Mutating a nanobody against a fungal DNA repair methyltransferase

The target is methylated-DNA--protein-cysteine methyltransferase from Clavispora lusitaniae.

Target sequence: MKVYYWYVGSELFEGLAGCDSDGTLVYLSLGQWQFLVDVVKRDFLPVKRNHELLAGHPDKQSDGTKETLALLSEILGNPANIDRIGRKIRLRYIFGTSFQRKVWDTLMTIKMGETLTYSEVAARAGGKKGASRAAGHACGANRIALLVPCHRVVSSAGALTGYRWGIDVKRQLLDTERQAAKKGL

Starting nanobody, numbered sequentially along the chain: QVQLQESGGGLVQPGGSLRLSCAASGLTFSRYAFGWFRQAPGKEREFVAMIRVVDGYTDYADSVKGRFTISRDNGKNTVYLQMDSLKPEDTAVYYCAALRIYYVGSYRDPSSYSWGQGTQVTVSS

Modelled complex:
Amino acid sequence: MKVYYWYVGSELFEGLAGCDSDGTLVYLSLGQWQFLVDVVKRDFLPVKRNHELLAGHPDKQSDGTKETLALLSEILGNPANIDRIGRKIRLRYIFGTSFQRKVWDTLMTIKMGETLTYSEVAARAGGKKGASRAAGHACGANRIALLVPCHRVVSSAGALTGYRWGIDVKRQLLDTERQAAKKGL
Amino acid sequence: QVQLQESGGGLVQPGGSLRLSCAASGLTFSRYAFGWFRQAPGKEREFVAMIRVVDGYTDYADSVKGRFTISRDNGKNTVYLQMDSLKPEDTAVYYCAALRIYYVGSYRDPSSYSWGQGTQVTVSS
């Protein structure tokens, strides 16, 4: 399967999206664009047998890709829109184990302004007793920022223990979401 | 505010060469793609070339492919258009243009760019 990467962003965030030819989202990272291309190339090494990673060509975007990138721009400009706008974006997992994908599906049920603990996520994903560490590893293995909302998972004490794209970004997202939820946005 | 200053235009004989420069300020250079567009009298502004600063990706109009080369100097926040094998039909005002790289759509579409003032290129018949 061919996966094309595109630069995405807003005044708030820089990111890199990976889509198939029809605009189905398979990858979304946050960070500085100058480093994100090297990161996506490394992230695709484990899946390179079945997936070819290519640079997106702006003049050859499908209509589905244009729609997905526009929706991502809207989300990156205002993360309070993750749930409302994100339901319009088709997603497909190309990474992760069967358990990790169950964790990611569980994460997608967490609404804006809410959080779960790692143990609650593990239990909902069908994990065995003591699977909270494995749920934490699954959150760290997430390759689709925002739309698979691993930023909404916290320790039992409410602490921010890690985020693939930086703890400061996780804090910013949670603060934005809490403020938006209070205002009914 | 994005500010673009073109230079290097002038009068040249057919078959000659010119190098246009575009100095950019009021922006973070790596966050942009830069294009060159041109407008002959009585015609619409047309795409010539673009470069995406962060990775060096380039594209060219078919009419200039193989004759023109776009490049960048990140240290000087400057984009260049090397124009070789110039023809009378290349006569136009050449505009430097800047577009954020997260723009959704064609880099050939003039409607979303921030524009410079233009520099005249005249290729004598």
């Amino acid at each position: 399967m061919k996966v094309y990467y595109w630069y995405v962003g807003s005044e708030l965030f820089e990111g890199l999206a990976g889509c198939d030819s029809d605009g189905t989202l398979v990858y979304l990272s946050l960070g500085q664009w100058q480093f994100l291309v090297d990161v996506v190339k490394r992230d695709f090494l484990p899946v390179k047998r079945n997936h070819e990673l290519l640079a997106g060509h702006p003049d050859k975007q499908s209509d589905g890709t244009k729609e997905t990138l526009a929706l991502l721009s809207e989300i990156l400009g205002n993360p309070a829109n993750i749930d409302r706008i994100g339901r319009k974006i088709r997603l497909r997992y190309i990474f992760g184990t069967s358990f990790q994908r169950k964790v990611w599906d569980t994460l997608m049920t967490i609404k804006m302004g809410e959080t779960l603990t790692y143990s609650e996520v593990a239990a909902r994903a069908g994990g065995k007793k003591g699977a909270s560490r494995a749920a934490g590893h699954a959150c760290g293995a997430n390759r689709i920022a925002l739309l698979v909302p691993c930023h909404r998972v916290v320790s039992s004490a409410g602490a921010l223990t890690g985020y693939r794209w930086g703890i400061d970004v996780k804090r910013q997202l949670l603060d934005t979401e809490r403020q938006a939820a209070k205002k009914g946005l | 505010q994005v500010q673009l200053q073109e230079s290097g235009g002038g009068l040249v004989q057919p078959g000659g060469s010119l190098r246009l420069s575009c100095a950019a300020s009021g922006l973070t250079f790596s966050r942009y793609a830069f294009g060159w567009f041109r407008q002959a009298p009585g015609k619409e502004r047309e795409f010539v070339a673009m470069i995406r600063v962060v990775d060096g990706y380039t594209d060219y109009a078919d009419s200039v492919k193989g004759r023109f080369t776009i490049s960048r100097d990140n240290g000087k926040n400057t984009v260049y258009l090397q124009m070789d094998s110039l023809k009378p039909e290349d006569t136009a005002v050449y505009y430097c243009a800047a577009l954020r790289i997260y723009y959704v759509g064609s880099y050939r579409d003039p409607s979303s760019y921030s524009w410079g003032q233009g520099t005249q290129v005249t290729v004598s018949s």

All structures and binding effects here are computed, and however reasonable they look, none has been measured.

The first mutant combines V54I and D59L in the nanobody's CDR2, and predicted affinity increases. Isoleucine at 54 meets the same target residues as valine: Y7, W33 and Q34. Binder D59 sits near the target's own D59, whereas leucine rests against target H57. Removing the repulsion between two acids is a likely benefit, though this pair does not separate the two mutations. The mutant becomes the incumbent, the best design so far and the basis for further mutations.

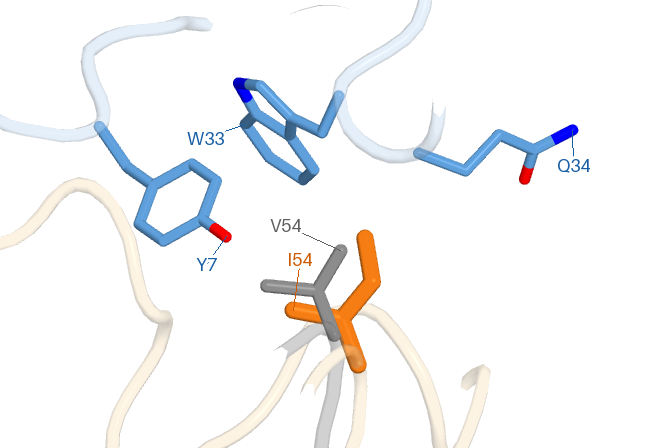
V54I beside target Y7, W33 and Q34, with the old side chain gray, the new one orange and target residues blue. Here and below, any dashes link polar atoms that lie close in one sampled model; the text counts only contacts that most of the models share.

I54V with I101L ranks far worse than the incumbent. Both isoleucines lie against target Y7 and W33, and the mutant has no reliable predicted pose. Changing both may loosen the fit around these aromatic rings.

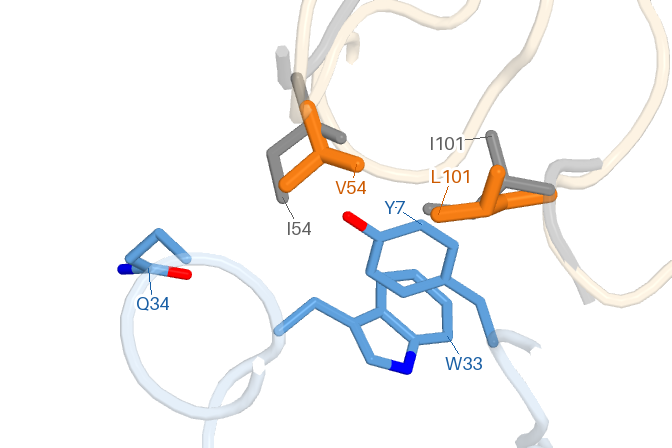
I54V and I101L with target Y7, W33 and Q34.

Pairing I54K with Y107L is expected to reduce affinity sharply. Lysine brings a charge to the largely nonpolar contact with target Y7 and W33, while leucine replaces a ring resting on target P58. Either could be costly, but the mutant cannot be placed with confidence.

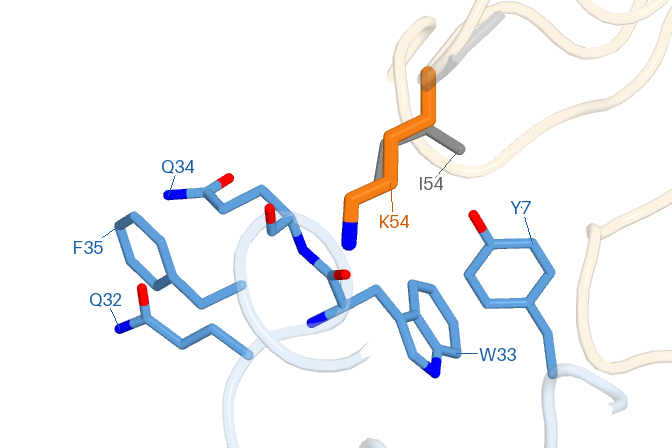
I54K laid onto the incumbent's pose, near target Y7, Q32, W33, Q34 and F35.

The CDR3 mutant Y102P with Y103H scores far below the incumbent. Binder Y102 covers target V8, G9, S10 and W33 and hydrogen-bonds to E11, while binder Y103 only grazes target P58. No dependable pose emerges. Proline, which removes the well-connected ring and constrains the backbone, is the likelier culprit, although it is not tested alone.

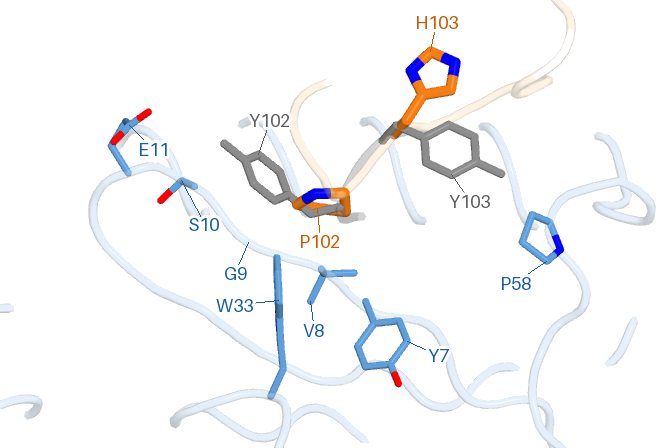
Y102P and Y103H with target Y7 through E11, W33 and P58.

With D55Y alone, predicted affinity decreases greatly. Binder D55 hydrogen-bonds to target Y7. The mutant's placement is uncertain, but a bulky ring probably cannot reproduce the bond made by a short carboxylate.

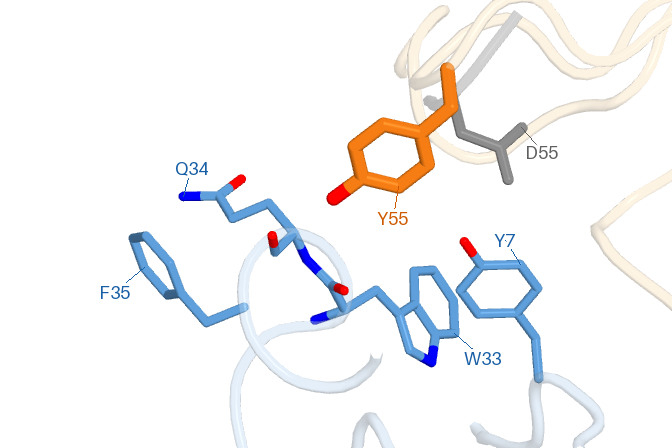
D55Y laid onto the incumbent's pose, near target Y7, W33, Q34 and F35.

R31E, in CDR1, is predicted to bind much more weakly. The arginine forms a salt bridge with target E14, hydrogen-bonds to the backbone of target S10 and leans on target W33. Glutamate would set one negative charge against another, which may help explain why no convincing complex is found.

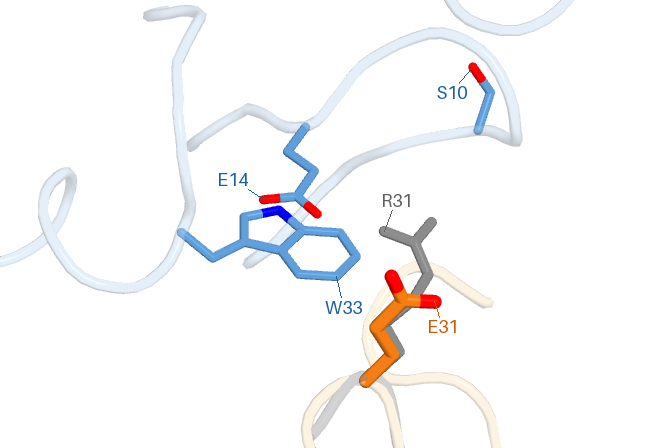
R31E laid onto the incumbent's pose, near target S10, E14 and W33.

I101L together with V104P ranks worse. In the incumbent, binder I101 contacts target Y7 and W33, and binder V104 contacts target K66, L69 and A70. Proline could reshape CDR3, but without a trustworthy pose the cause stays open.

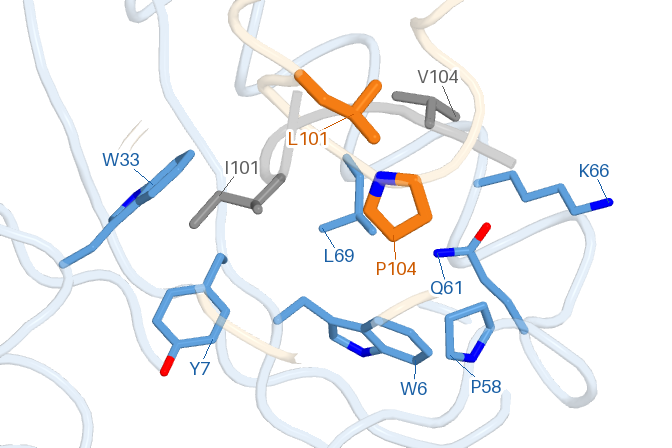
V104P and I101L with target residues including Y7, W33, K66 and L69.

R31V scores far below the incumbent. Valine cannot supply arginine's salt bridge to target E14 or its hydrogen bond to target S10, and the pose is again unresolved. Since a neutral replacement also fares badly, the arginine's own contacts seem to matter, beyond any repulsion introduced by glutamate.

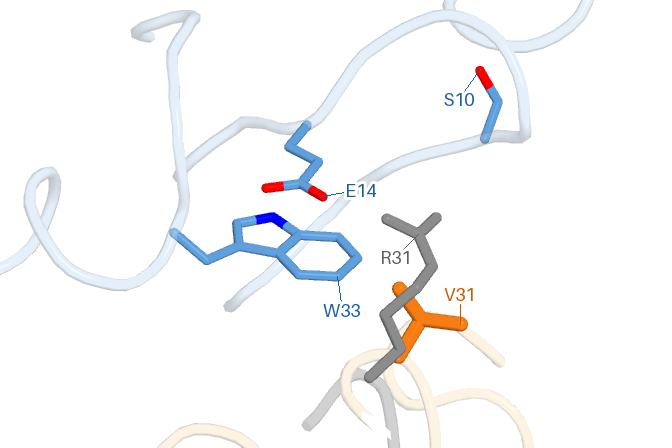
R31V with target S10, E14 and W33.

S30Y is expected to enhance affinity. Serine makes no lasting contact, whereas tyrosine reaches target E14 and W33, lying against both and hydrogen-bonding to E14. A ring tipped with a hydroxyl seems well suited to this pairing of an aromatic residue and an acid. The new incumbent carries S30Y, V54I and D59L.

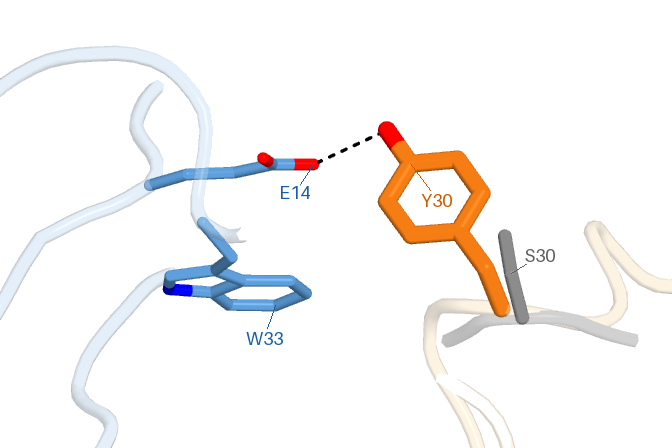
S30Y with target E14 and W33.

I54L with R108Y leaves predicted affinity about the same. Binder I54 now touches target W33 and Q34, and leucine also reaches target Y7. Meanwhile, binder R108's salt bridge to target D59 gives way to a glancing tyrosine contact, and binder L59 gains contact with that acid. A gain and a loss may cancel, or both mutations may matter little. The incumbent stays.

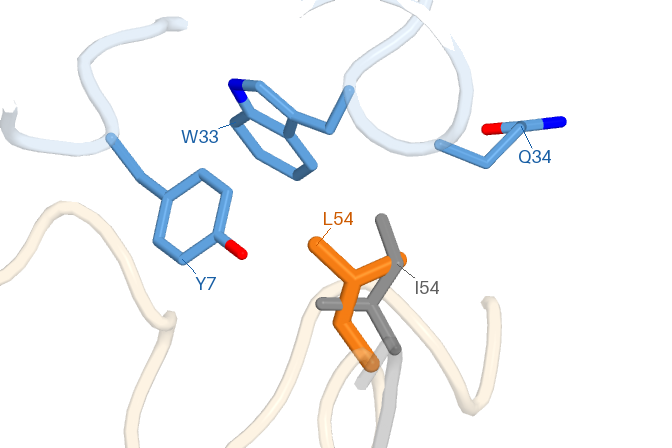
I54L with target Y7, W33 and Q34.

Combining I101L and V104G makes predicted affinity decrease steeply. Leucine at 101 keeps target W33 but loses Y7, and glycine gives up valine's contacts with target K66, L69 and A70. Binder R31 also loses its bond to target S10. Despite new contacts elsewhere, thinner packing and a more flexible CDR3 could account for the drop.

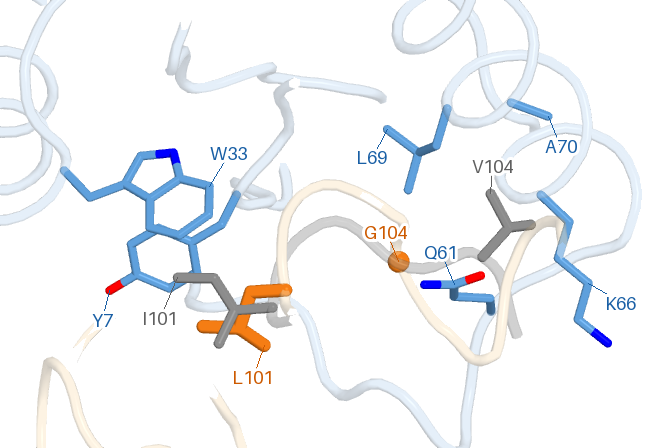
V104G and I101L with target Y7, W33, Q61, K66, L69 and A70.

R52L with I101L ranks about level with the incumbent. Binder position 52 shifts its contact from target Y7 to P58, and this time binder L101 holds both target Y7 and W33. Binder Y57 gains a hydrogen bond to target D59, while binder D55 loses its bond to target Y7. Leucine at 101 thus appears tolerable in some company, so the earlier losses cannot simply be assigned to it. Neither mutation is kept.

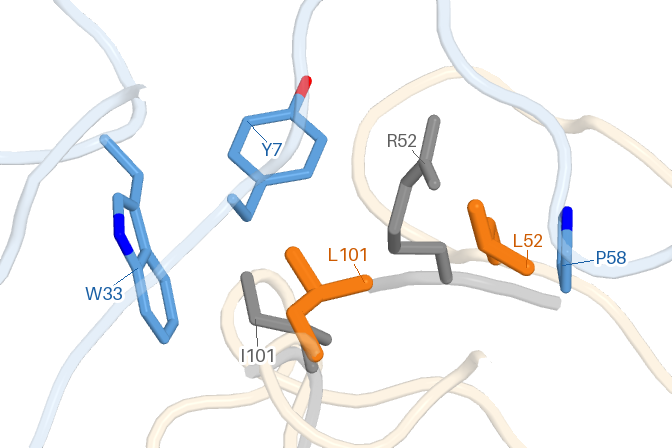
I101L and R52L with target Y7, W33 and P58.

The mutant carrying I54P and G105Y is predicted to bind more weakly. Proline touches target Y7 and W33 but lets go of Q34. Tyrosine replaces glycine's backbone hydrogen bond to target Q61 with contacts to target W6, Q61 and L69 and a bond to the Y7 backbone. Elsewhere, binder R31 and Y102 both lose hold of target S10. The added contacts may come at the expense of better ones.

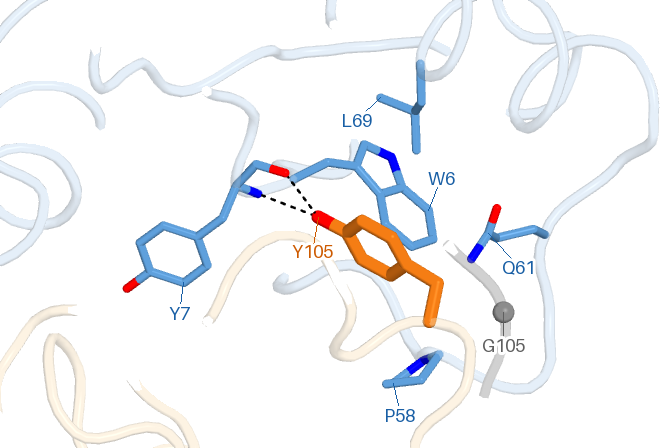
G105Y, with the incumbent laid onto the mutant's pose, near target W6, Y7, P58, Q61 and L69.

Y30F plus R31M ranks far worse. These mutations keep much of the bulk but remove the hydroxyl and the positive charge that engage target E14. The mutant has no well-defined pose, and the result suggests that nonpolar bulk alone cannot satisfy this patch.

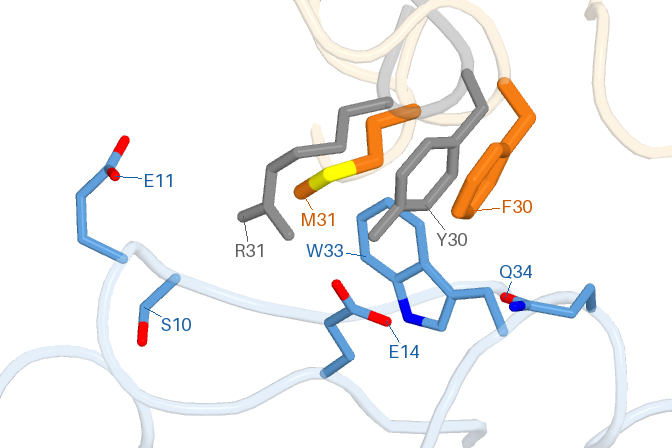
R31M and Y30F with target S10, E11, E14, W33 and Q34.

R52I plus I54L is predicted to bind much more tightly. Leucine at 54 adds target Y7 to its contacts with W33 and Q34, while isoleucine at 52 only brushes target Y7 and P58, where arginine pressed on Y7. Binder Y57 settles against target H57 and hydrogen-bonds to target D59, which binder L59 also touches. Binder V104 leaves target K66, L69 and A70. Removing the long arginine may let CDR2 seat better, but similar contacts appeared in mutants that ranked level, so they do not explain the size of the gain. Both mutations enter the incumbent, with neither earning sole credit.

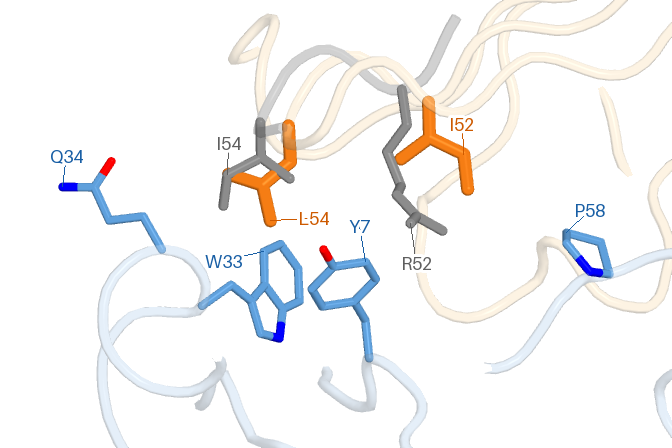
I54L and R52I with target Y7, W33, Q34 and P58.

L59D, a return to the starting residue, is expected to reduce affinity greatly. Leucine's contact with target D59 becomes a close approach of like charges, and binder Y57 loses its hydrogen bond to that same acid. Binder V104 moves from target P58 back to K66, L69 and A70. This single mutation supports the idea that relieving repulsion helped the first mutant.

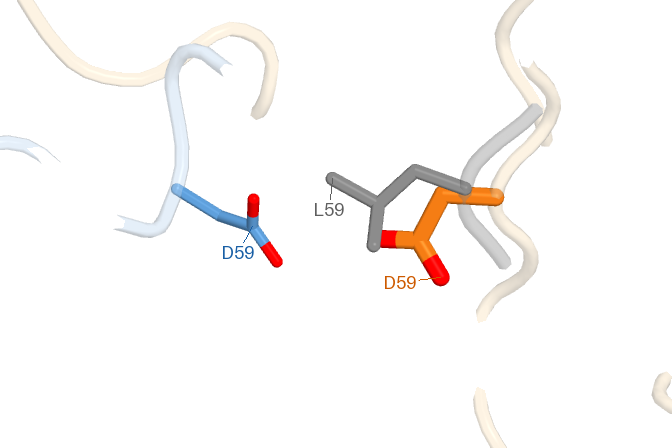
Binder L59D with target D59.

Y57E with Y102W scores far below the incumbent. Glutamate loses binder Y57's hydrogen bonds to target H57 and D59 and its packing against target H57 and P58, and brings another acid toward target D59. Tryptophan at 102 still covers target V8, G9, S10 and W33 but lacks the bond to E11. Either tyrosine, or both, could be what is missed.

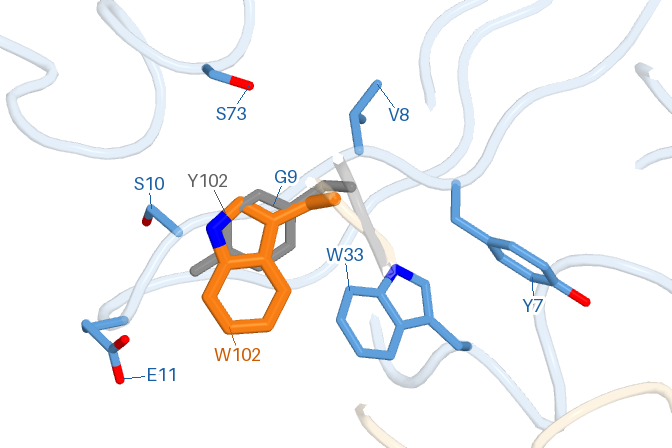
Y102W with target Y7 through E11, W33 and S73.

With Y107H, predicted affinity decreases. Tyrosine lies against target P58 and D59, while the smaller, more polar histidine makes no steady contact. The larger ring probably fits this loop better, consistent with the loss seen when Y107L accompanied I54K. The incumbent stays.

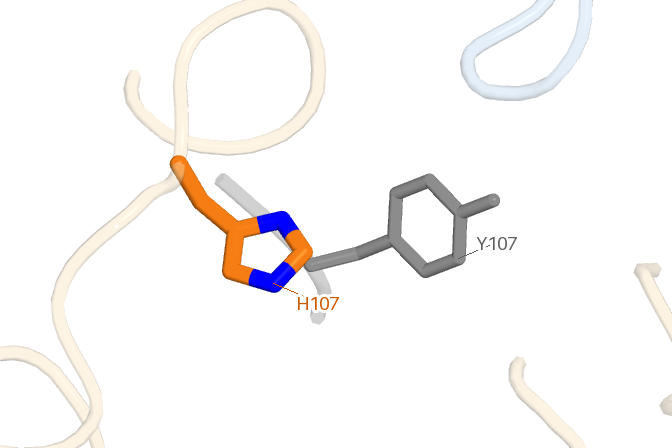
Y107H, with the incumbent laid onto the mutant's pose.

The best design overall carries S30Y, R52I, V54L and D59L relative to the start. It ranks far better than the starting nanobody, and its interface is predicted with confidence.

Final sequence: QVQLQESGGGLVQPGGSLRLSCAASGLTFYRYAFGWFRQAPGKEREFVAMIIVLDGYTLYADSVKGRFTISRDNGKNTVYLQMDSLKPEDTAVYYCAALRIYYVGSYRDPSSYSWGQGTQVTVSS

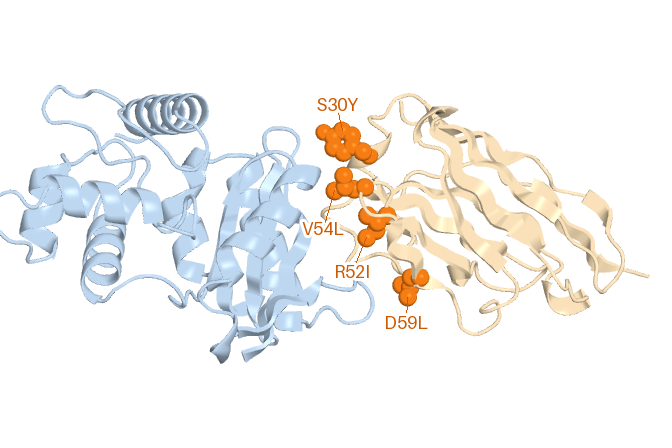
The final complex, with the target pale blue, the binder pale orange and side chains that differ from the start as orange spheres.

Around target E14 and W33, the predictions favor side chains that combine packing with polar bonds: tyrosine at binder position 30 and arginine at 31. Across target Y7 and W33, they favor aliphatic residues, with binder L54 and I101 against the rings, I52 at the edge and the short D55 bonding to target Y7. Binder Y102 covers target V8 to S10 and bonds to target E11, which also forms a salt bridge with binder R100, a position left untested.

At the target loop from H57 to D59, the predictions favor tyrosines at binder positions 57 and 107 and an uncharged leucine at 59. The clearest things to avoid are an acid at binder position 59, an acidic or nonpolar replacement at 31, a bulky ring at 55 and histidine at 107. On the weaker evidence of paired mutations, the predictions also disfavor lysine or proline at 54, glutamate at 57, replacing the tyrosine at 102, and proline or glycine at 104.